# Nanobody substitutions against a molybdopterin synthase sulfur carrier subunit

Target, the molybdopterin synthase sulfur carrier subunit from the Terrabacteria group: MTNVKVIFFGQLRTFTGTRERTISLEDSADLSHLISRLNEEYDNFEAQINSIKGLRILVNGREYELTGGLNTPLYEGDTVVFLPPVFGG

Starting nanobody, numbered sequentially like the target: QVQLQESGGGLVQPGGSLRLSCAASGRTFSDALMSWFRQAPGKEREFVAVAILDPTNLFYADSVQGRFTVSRDDAKNTVYLQMNSLKPEDTAVYYCAILPEDEYGEFTKYWGQGTQVTVSS

Here is the predicted structure of the unmutated complex.
């Protein structure tokens, strides 16, 4: 089992009702498996994240597009942050 | 009344280092994003770094990755920026920005007044 921490901000924090959670995944899981697991737990989670223009998904502080996209491998103790577009002003 | 007080700017030679501090007062920011931006002459303000709630969740602009380190001290309500291997291209006014999130998921953005960093030979 691979345990990852997920952190929610903005409308995703409101949607999920929590700041953070620990999610247990199969070994060799990737970001797509995490999103699928969150979608099982929170109805329409995947649709919610796709509707947020400018949403950043950070894997250990790196934008997921730079770490392998949805195929980004996840390891024990990793942190995945769903960050809304707050940097542009 | 929230106030952000920046310090640590100055003149430094290429390859040098500076450490910026931004102390917040008027409220506790335990659940806020603590960040740095900069604005060079004739350019728009750009993102530099953010500390996302704990010391392992740090995010940087590509141009400073590996050279700058952001950190936060929640007990002192303060965010820091350690700038190493400075280049003339890093010359700018540096602003801290602190973004608390309310119970509805809405962010408020507080800005510091800015501190000048000048890197020249």
């Amino acid at each position: 089992m691979t345990n990852v921490k997920v952190i929610f901000f903005g409308q995703l924090r409101t949607f999920t009702g929590t700041r953070e959670r620990t999610i247990s995944l199969e070994d060799s899981a990737d970001l797509s498996h995490l999103i699928s697991r969150l979608n099982e737990e929170y109805d329409n989670f995947e649709a919610q994240i796709n509707s947020i223009k400018g949403l950043r998904i950070l894997v250990n502080g790196r934008e997921y597009e730079l770490t392998g996209g949805l195929n980004t491998p996840l390891y024990e103790g990793d942190t995945v942050v769903f960050l809304p577009p707050v940097f542009g002003g | 009344q929230v106030q952000l007080q920046e310090s640590g700017g100055g003149l430094v030679q290429p390859g040098g280092s500076l450490r910026l501090s931004c102390a917040a007062s008027g409220r506790t920011f335990s659940d806020a994003l603590m960040s740095w931006f900069r604005q060079a002459p004739g350019k728009e303000r750009e993102f530099v770094a953010v500390a996302i709630l704990d010391p392992t969740n740090l995010f940087y602009a590509d141009s400073v990755q590996g050279r700058f380190t952001v950190s936060r001290d929640d007990a002192k309500n303060t965010v820091y920026l350690q700038m190493n291997s400075l280049k003339p291209e890093d010359t700018a006014v540096y602003y801290c920005a602190i973004l608390p999130e309310d119970e509805y998921g809405e962010f408020t953005k507080y800005w510091g007044q800015g501190t000048q960093v000048t890197v020249s030979s």

All structures and binding effects described here were computed rather than measured.

## Step 1: Leu99→Tyr

Leu99, in the binder's CDR3, packed against target Val86. With tyrosine introduced, binding was predicted to weaken, and the starting design remained the parent sequence, the one to beat.

Tyr99 only grazed Val86. Binder Glu103 gained a backbone hydrogen bond to target Arg13, but binder Lys109 lost its bond to the Val86 backbone. An aliphatic side chain probably fitted here better than a ring.

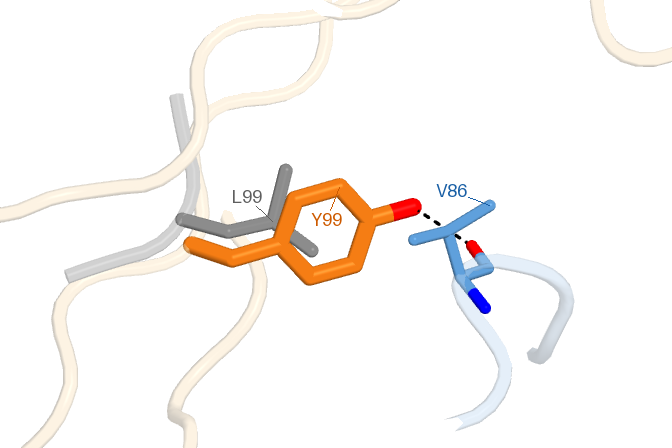
Leu99→Tyr beside target Val86, with the old side chain gray, the new one orange and target residues blue. Here and below, any dashes link polar atoms that lie close in one sampled model; only those that persist from model to model count as bonds in the text.

## Step 2: Leu33→Met/Leu58→Tyr/Gly105→Ser

Binder Leu33, in CDR1, rested on target Phe9 and Leu83. Binder Leu58 (CDR2) brushed target Gly61, and Gly105 (CDR3) skimmed target Gly10, Gln11, Arg13 and Thr14. The predicted interface was far worse than that of the parent sequence.

No reliable binding arrangement emerged, leaving no way to assign blame among the substitutions.

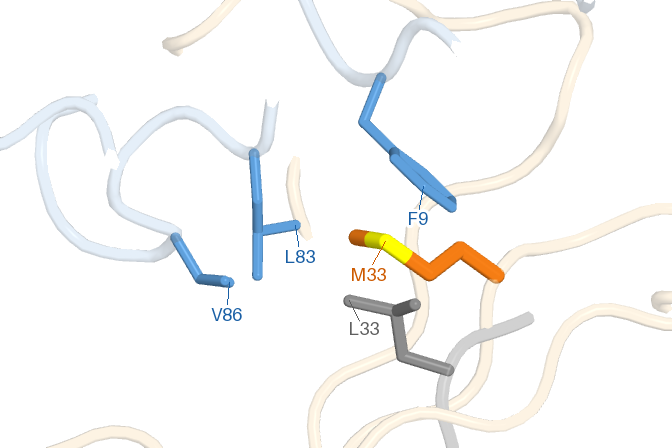
Leu33→Met with target Phe9, Leu83 and Val86.

## Step 3: Ile52→Gly/Phe59→Thr/Glu101→Trp

In CDR2, Ile52 packed on target Phe9, and Phe59 on target Arg56, Leu58 and Glu63. Glu101, in CDR3, lay against target Phe9 and Arg13, hydrogen-bonded to the Gly10 backbone and formed salt bridges with Arg13 and Arg19. With these substitutions installed, the nanobody was expected to be a much inferior binder.

It could not be placed with confidence. Removing hydrophobic bulk and a paired charge together may have cost too much.

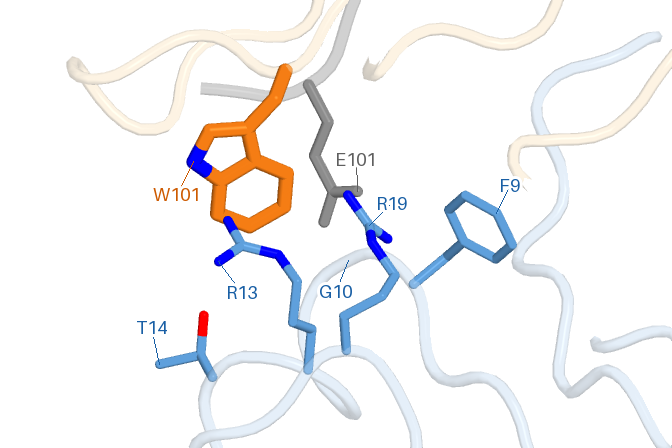
Glu101→Trp laid onto the earlier design's pose, with target Phe9, Gly10, Arg13, Thr14 and Arg19.

## Step 4: Leu58→Ala

Binder Leu58 made only glancing contact with target Gly61. The alanine variant was flagged as probably tighter in the predictions and became the parent sequence.

Ala58 was just as peripheral, but binder Leu53 now packed on target Ile7. Trimming the side chain may have let CDR2 settle differently, though the contacts offered little explanation.

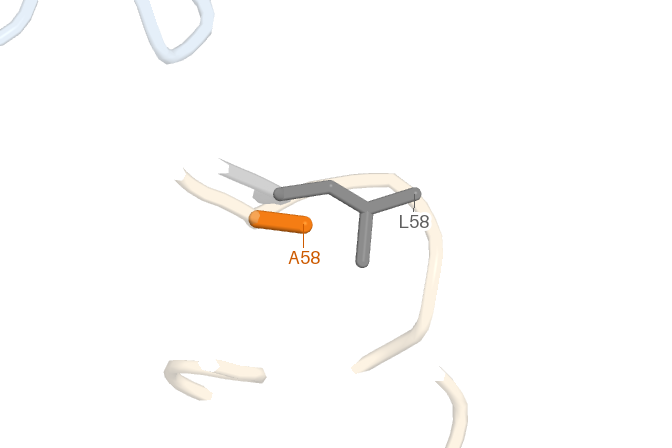
Leu58→Ala, with no target residue near enough to draw.

## Step 5: Tyr104→Arg

Tyr104, in CDR3, lightly touched target Arg13 and Thr14. The computed binding outlook for arginine was neutral, so the parent sequence stayed.

Arg104 kept the same faint contacts, while binder Lys109 lost a hydrogen bond to the backbone of target Gly88. The side chain at 104 apparently mattered little.

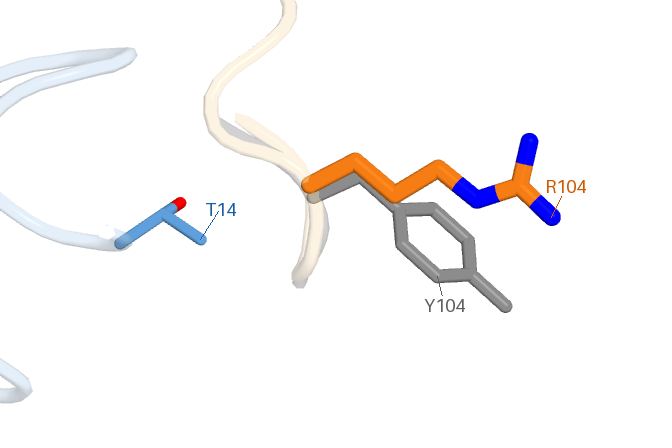
Tyr104→Arg next to target Thr14.

## Step 6: Leu53→Lys

Leu53, in CDR2, packed on Ile7 in a target strand. Introducing lysine weakened predicted binding.

Lys53 found no lasting contact, although binder Gly105 gained a backbone hydrogen bond to target Thr14. The lysine seemed to give up packing without finding a partner for its charge.

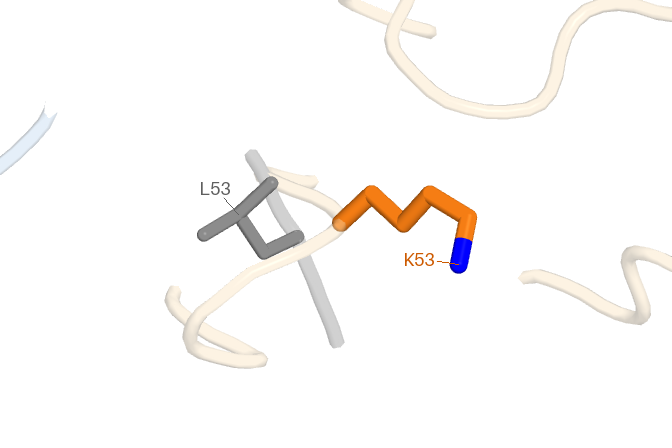
Leu53→Lys with the old binder laid onto the new pose and no target residue close enough to draw.

## Step 7: Gly105→His

Binder Gly105 sat lightly against target Gly10, Gln11, Arg13 and Thr14. With histidine, the modelled interface was worse than that of the parent sequence.

His105 packed on Gly10 and Arg13, but binder Glu101 lost its packing on Arg13, and binder Asp102 its backbone hydrogen bond to that residue. The added ring probably displaced more useful interactions than it made.

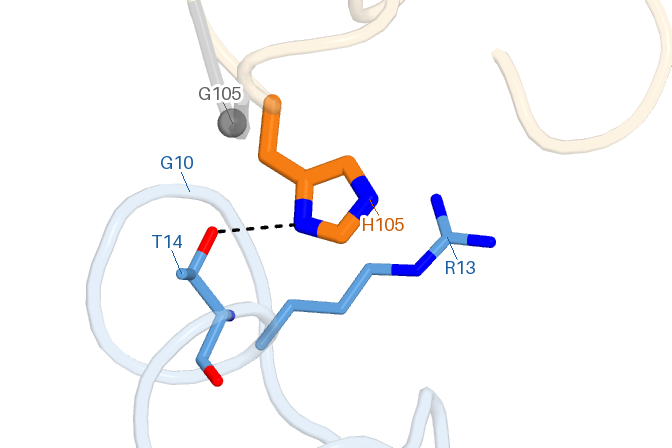
Gly105→His with target Gly10, Arg13 and Thr14.

## Step 8: Phe107→Trp

Phe107, in CDR3, nestled among target Phe9, Gly10, Pro84 and Val86. With tryptophan installed, the design was predicted to be a far poorer binder.

Trp107 kept only Phe9 and Val86. Binder Leu33 traded target Leu83 for Phe87, and binder Lys109 lost its bond to the target's Gly88 backbone. The larger ring was probably too bulky for this hydrophobic spot.

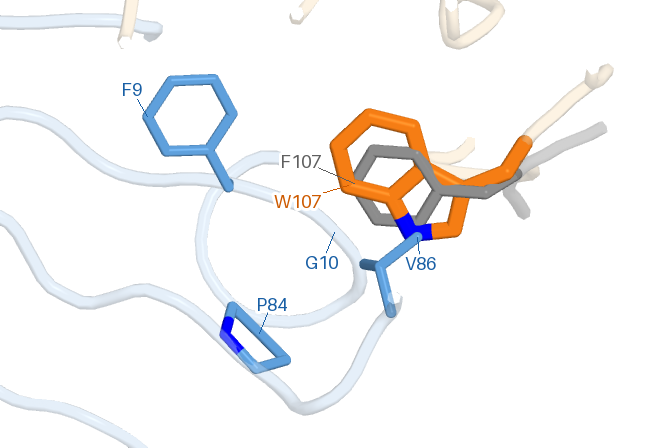
Phe107→Trp among target Phe9, Gly10, Pro84 and Val86.

## Step 9: Asp31→Trp

Asp31, in CDR1, held target Arg19 through a salt bridge and a backbone hydrogen bond. The tryptophan variant came out as probably looser in the predictions.

Trp31 packed on Arg19 but made neither polar interaction. A ring laid against the arginine was apparently a poor trade for an opposite charge.

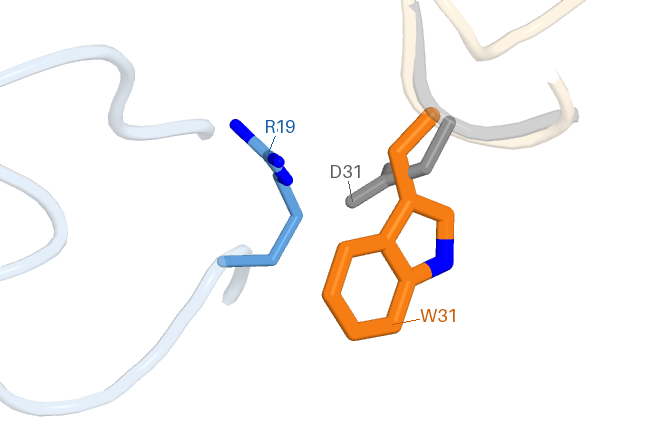
Asp31→Trp beside target Arg19.

## Step 10: Asn57→Val/Leu99→Ile/Phe107→Leu

Asn57, in CDR2, brushed target Ile7 and Thr79. Binder Leu99 packed on target Val86, and Phe107 on target Phe9, Gly10, Pro84 and Val86. The predicted binding outlook was negative.

Val57 packed on Thr79 and Ile99 retained Val86, but Leu107 held only Gly10 and Pro84. In the binder, Arg45 gained a hydrogen bond to the target's Gly89 backbone, and Val50 left target Phe87. Reduced coverage at 107 was a plausible cause, though not an isolated one.

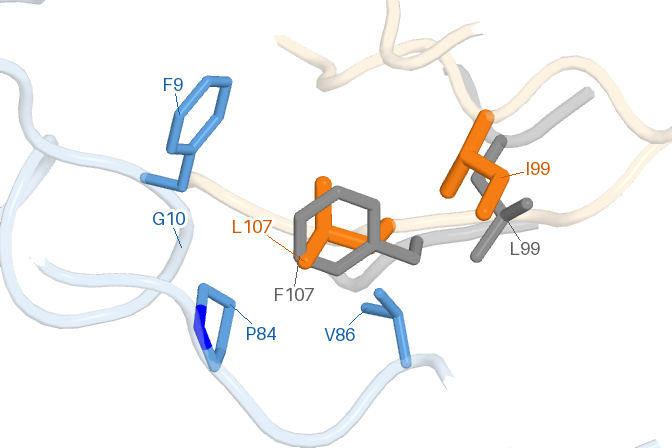
Phe107→Leu and Leu99→Ile with target Phe9, Gly10, Pro84 and Val86.

## Step 11: Leu33→Val/Gly105→Asn/Lys109→Asn

Binder Leu33 packed on target Phe9 and Leu83, and Gly105 skirted the region around target Arg13. Lys109, in CDR3, hydrogen-bonded to the backbone of target Val86 and Gly88. Introduced together, the substitutions sharply weakened predicted binding.

The complex had no dependable geometry. Shorter side chains at 33 and 109, or crowding at 105, could each have contributed.

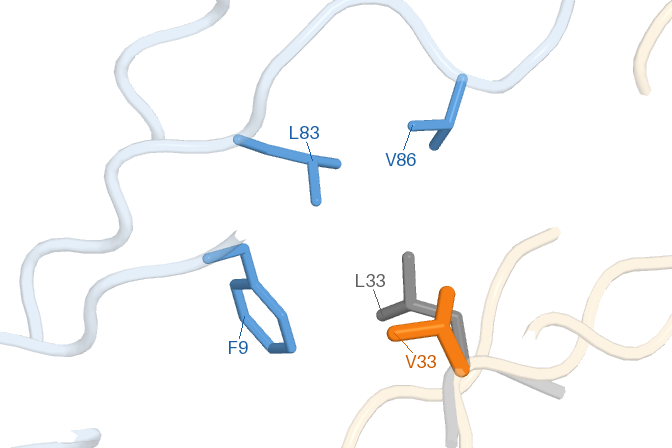
Leu33→Val laid onto the earlier design's pose, with target Phe9, Leu83 and Val86.

## Step 12: Leu53→Asp/Pro55→Asn/Thr56→Gly

Within CDR2, Leu53 packed on target Ile7, while Pro55 and Thr56 had no consistent contact. The predicted interface was better than that of the parent sequence, and this variant took its place.

Asp53 sat near the like charge of target Glu20, Asn55 grazed target Lys5, and Gly56 stayed clear. Binder Ile52 gained a backbone hydrogen bond to target Arg19, while binder Glu101 lost its salt bridge there. The new side chains explained little. Asparagine and glycine suit turns, so the loop may have adopted a better shape, but no single substitution could be credited.

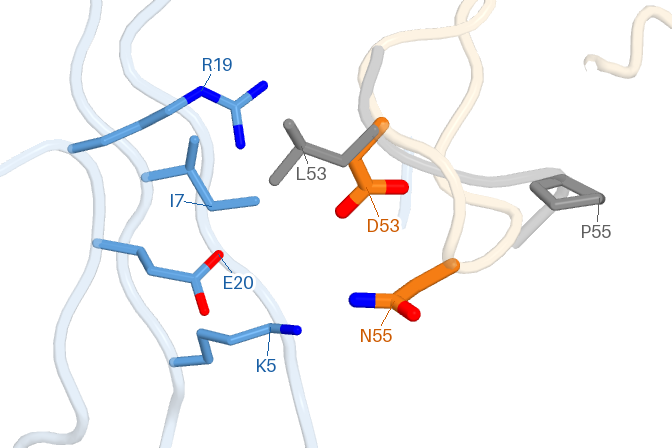
Leu53→Asp and Pro55→Asn with target Lys5, Ile7, Arg19 and Glu20.

## Step 13: Gly56→Thr/Ala58→Leu/Lys109→Pro

Binder Gly56 stood clear of the target, Ala58 brushed target Gly61, and Lys109 hydrogen-bonded to the backbone of target Val86. With the substitutions installed, the nanobody was modelled as a much inferior binder.

Thr56 and Leu58 added no contacts, and Pro109, which cannot donate a hydrogen bond, lost touch. Binder Leu33, Ile52 and Leu99 also lost their links to target Leu83, Arg19 and Val86, respectively. Both CDR2 and CDR3 may have been unsettled.

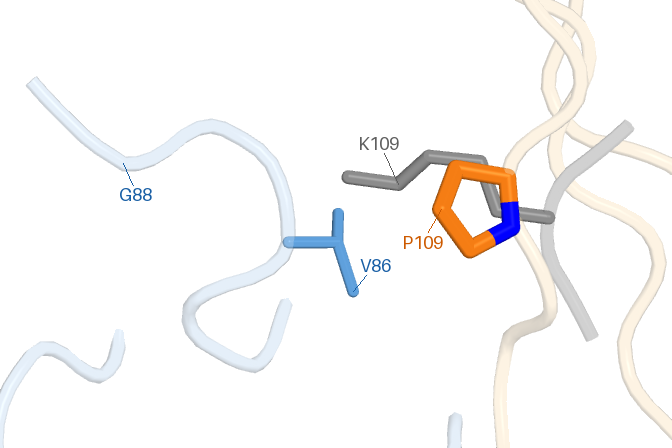
Lys109→Pro near target Val86 and Gly88.

## Step 14: Met34→Lys/Ala58→Leu/Lys109→Pro

Met34, in CDR1, made no regular target contact. Binder Ala58 again bordered target Gly61, with Lys109 bonded to the target's Val86 backbone. The predictions flagged this variant as probably looser.

Neither Lys34 nor Pro109 engaged the target, and Leu58 only brushed Gly61. Binder Phe47 left target Phe87, and binder Ile52 lost its bond to target Arg19. The substitutions shared with step 13 were natural suspects, especially as alanine had beaten leucine at 58 on its own.

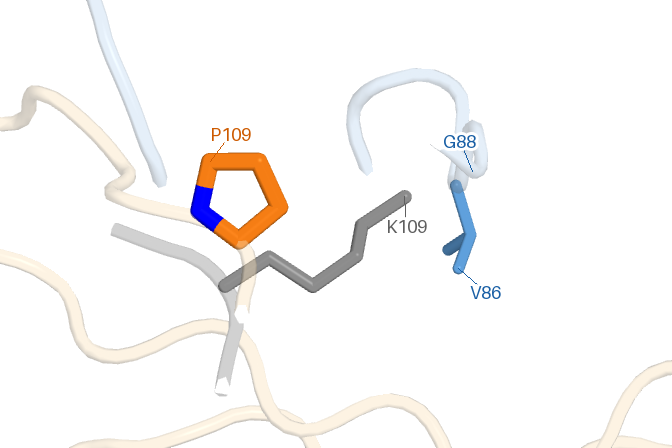
Lys109→Pro alongside target Val86 and Gly88.

## Step 15: Leu33→Arg/Ser35→His/Phe107→Met

In CDR1, Leu33 packed on target Phe9, Leu83 and Phe87, and Ser35 on Phe87. Binder Phe107 covered target Phe9, Pro84 and Val86. The computed binding outlook was strongly negative.

No convincing complex was obtained. Pushing charge and bulk into a hydrophobic patch was a possible cause, but the individual effects could not be separated.

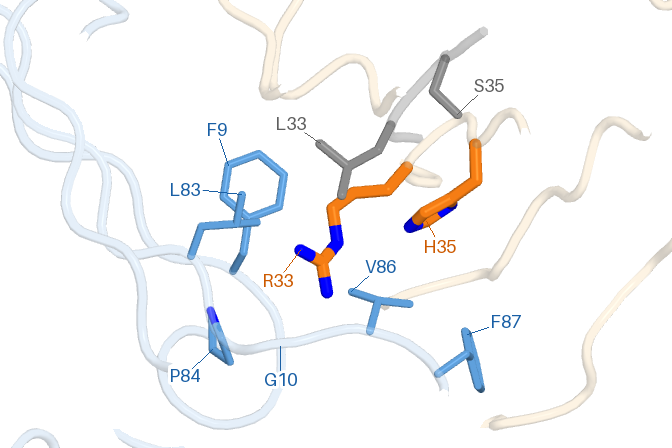
Leu33→Arg and Ser35→His with target Phe9, Gly10, Leu83, Pro84, Val86 and Phe87.

## Step 16: Val50→Phe/Phe59→Arg/Glu103→Gln

In CDR2, Val50 packed on target Phe87, and Phe59 on target Arg56, Leu58 and Glu63. Glu103, in CDR3, grazed target Arg13 and Thr14. Once these substitutions were introduced, predicted binding fell steeply.

Phe50 reached Leu83 as well as Phe87. Arg59 kept packing on Arg56 and Leu58 and formed a salt bridge with Glu63, but shared its charge with nearby Arg56. Gln103 lost contact. Binder Leu33 gained target Val86, while binder Phe107 left target Pro84. Repulsion or crowding may have outweighed the gains.

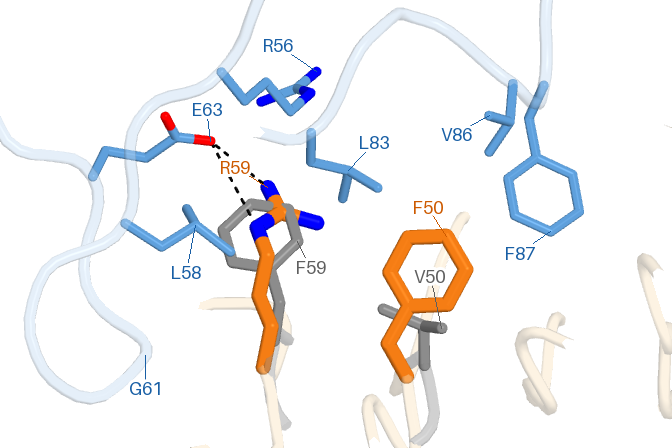
Phe59→Arg and Val50→Phe with target Arg56, Leu58, Gly61, Glu63, Leu83, Val86 and Phe87.

## Step 17: Asp53→Trp

Binder Asp53 lay close to the similarly charged target Glu20. With tryptophan, the predicted interface was far worse than that of the parent sequence.

Trp53 packed on target Phe9 and Arg19, and binder Glu101 regained its salt bridge with Arg19, yet binder Ile52 lost its backbone bond there. The bulky ring may have distorted CDR2, costing more than the relief of a charge clash returned.

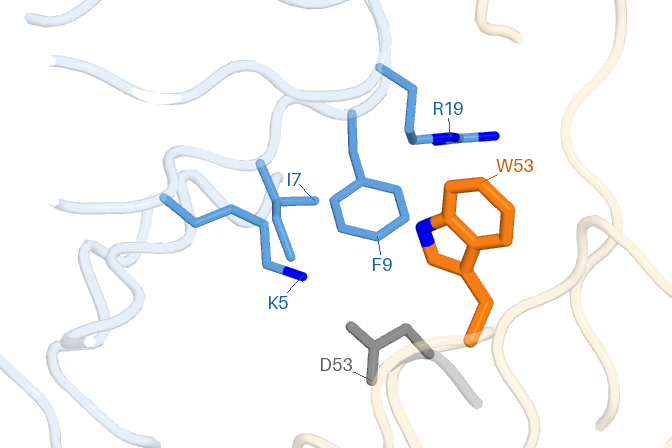
Asp53→Trp with target Lys5, Ile7, Phe9 and Arg19.

## Step 18: Asp31→Leu/Leu33→Ile/Ser35→Glu

In CDR1, Asp31 by now only grazed target Arg19. Leu33 packed on target Phe9, Leu83 and Phe87, and Ser35 on Phe87. With the substitutions installed, the design was expected to be a much weaker binder.

Its placement on the target was uncertain. A carboxylate against Phe87 could have been costly, as could the altered branching at 33.

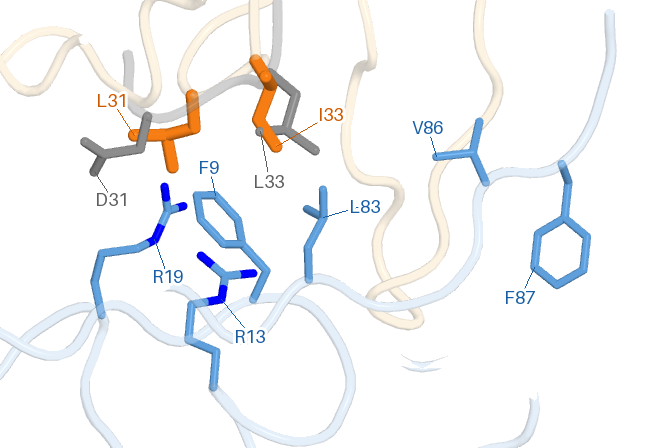
Leu33→Ile and Asp31→Leu with target Phe9, Arg13, Arg19, Leu83, Val86 and Phe87.

## Step 19: Glu101→Tyr

Binder Glu101 packed on target Arg13, formed a salt bridge with it and hydrogen-bonded to the target's Gly10 backbone. The tyrosine variant was flagged as probably far looser in the predictions.

Tyr101 merely packed on Gly10. Binder Val50 left target Phe87, Ile52 lost its bond to target Arg19, and Asp53 no longer neighbored target Glu20. The carboxylate probably anchored CDR3 in a way an aromatic ring could not.

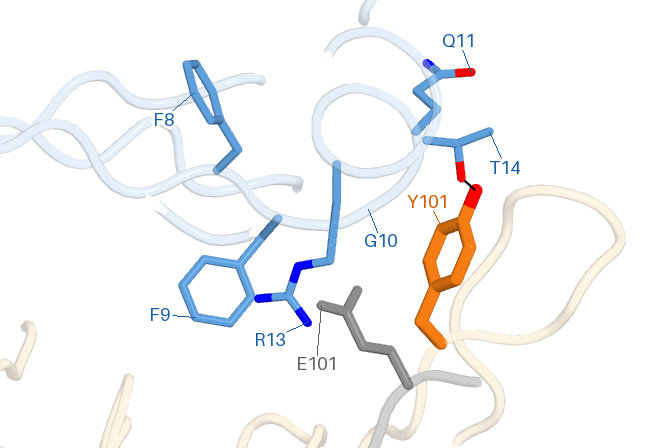
Glu101→Tyr with target Phe8, Phe9, Gly10, Gln11, Arg13 and Thr14.

## The resulting design

The best design came from step 12 and carried Leu53→Asp/Pro55→Asn/Thr56→Gly/Leu58→Ala, all in CDR2. Its predicted binding was far better than that of the start, with moderate confidence in the modelled interface.

Final sequence: QVQLQESGGGLVQPGGSLRLSCAASGRTFSDALMSWFRQAPGKEREFVAVAIDDNGNAFYADSVQGRFTVSRDDAKNTVYLQMNSLKPEDTAVYYCAILPEDEYGEFTKYWGQGTQVTVSS

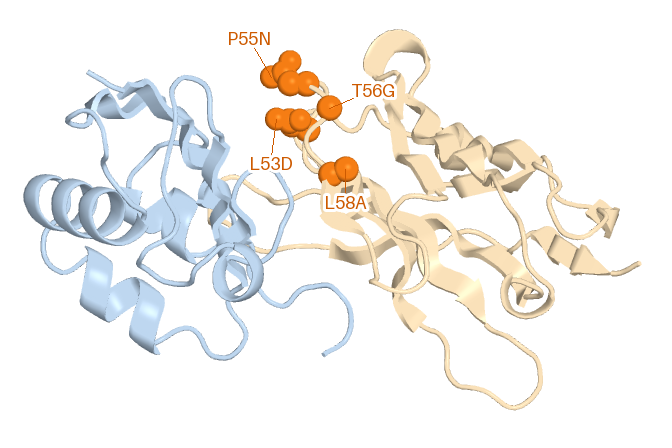
The final complex, with the target pale blue, the binder pale orange and side chains that differ from the start as orange spheres.

## What this target wants

The predictions favored close hydrophobic packing on target Phe9, Leu83, Pro84, Val86 and Phe87. Binder Leu33, Ile52, Leu99 and Phe107 supplied much of it, while Ser35, Val50 and framework Phe37 and Phe47 surrounded Phe87. Binder Phe59 covered target Arg56, Leu58 and Glu63. Leucine was preferred to tyrosine at 99, and phenylalanine to tryptophan at 107. Every variant altering Leu33 or Phe59 fared badly, though always alongside other substitutions.

At the polar edges, the predictions favored an acidic binder residue at 101 facing target Arg13, aspartate over tryptophan at 31 near target Arg19, and a hydrogen-bond donor such as Lys109 for the target's Val86 backbone. Glycine at 105 appeared to leave useful room, while 104 tolerated arginine.

In CDR2, the predictions favored alanine at 58 and the Asp53, Asn55 and Gly56 combination. They argued against lysine or tryptophan at 53 and, more broadly, against bulky rings that gained contacts by displacing existing packing or hydrogen bonds.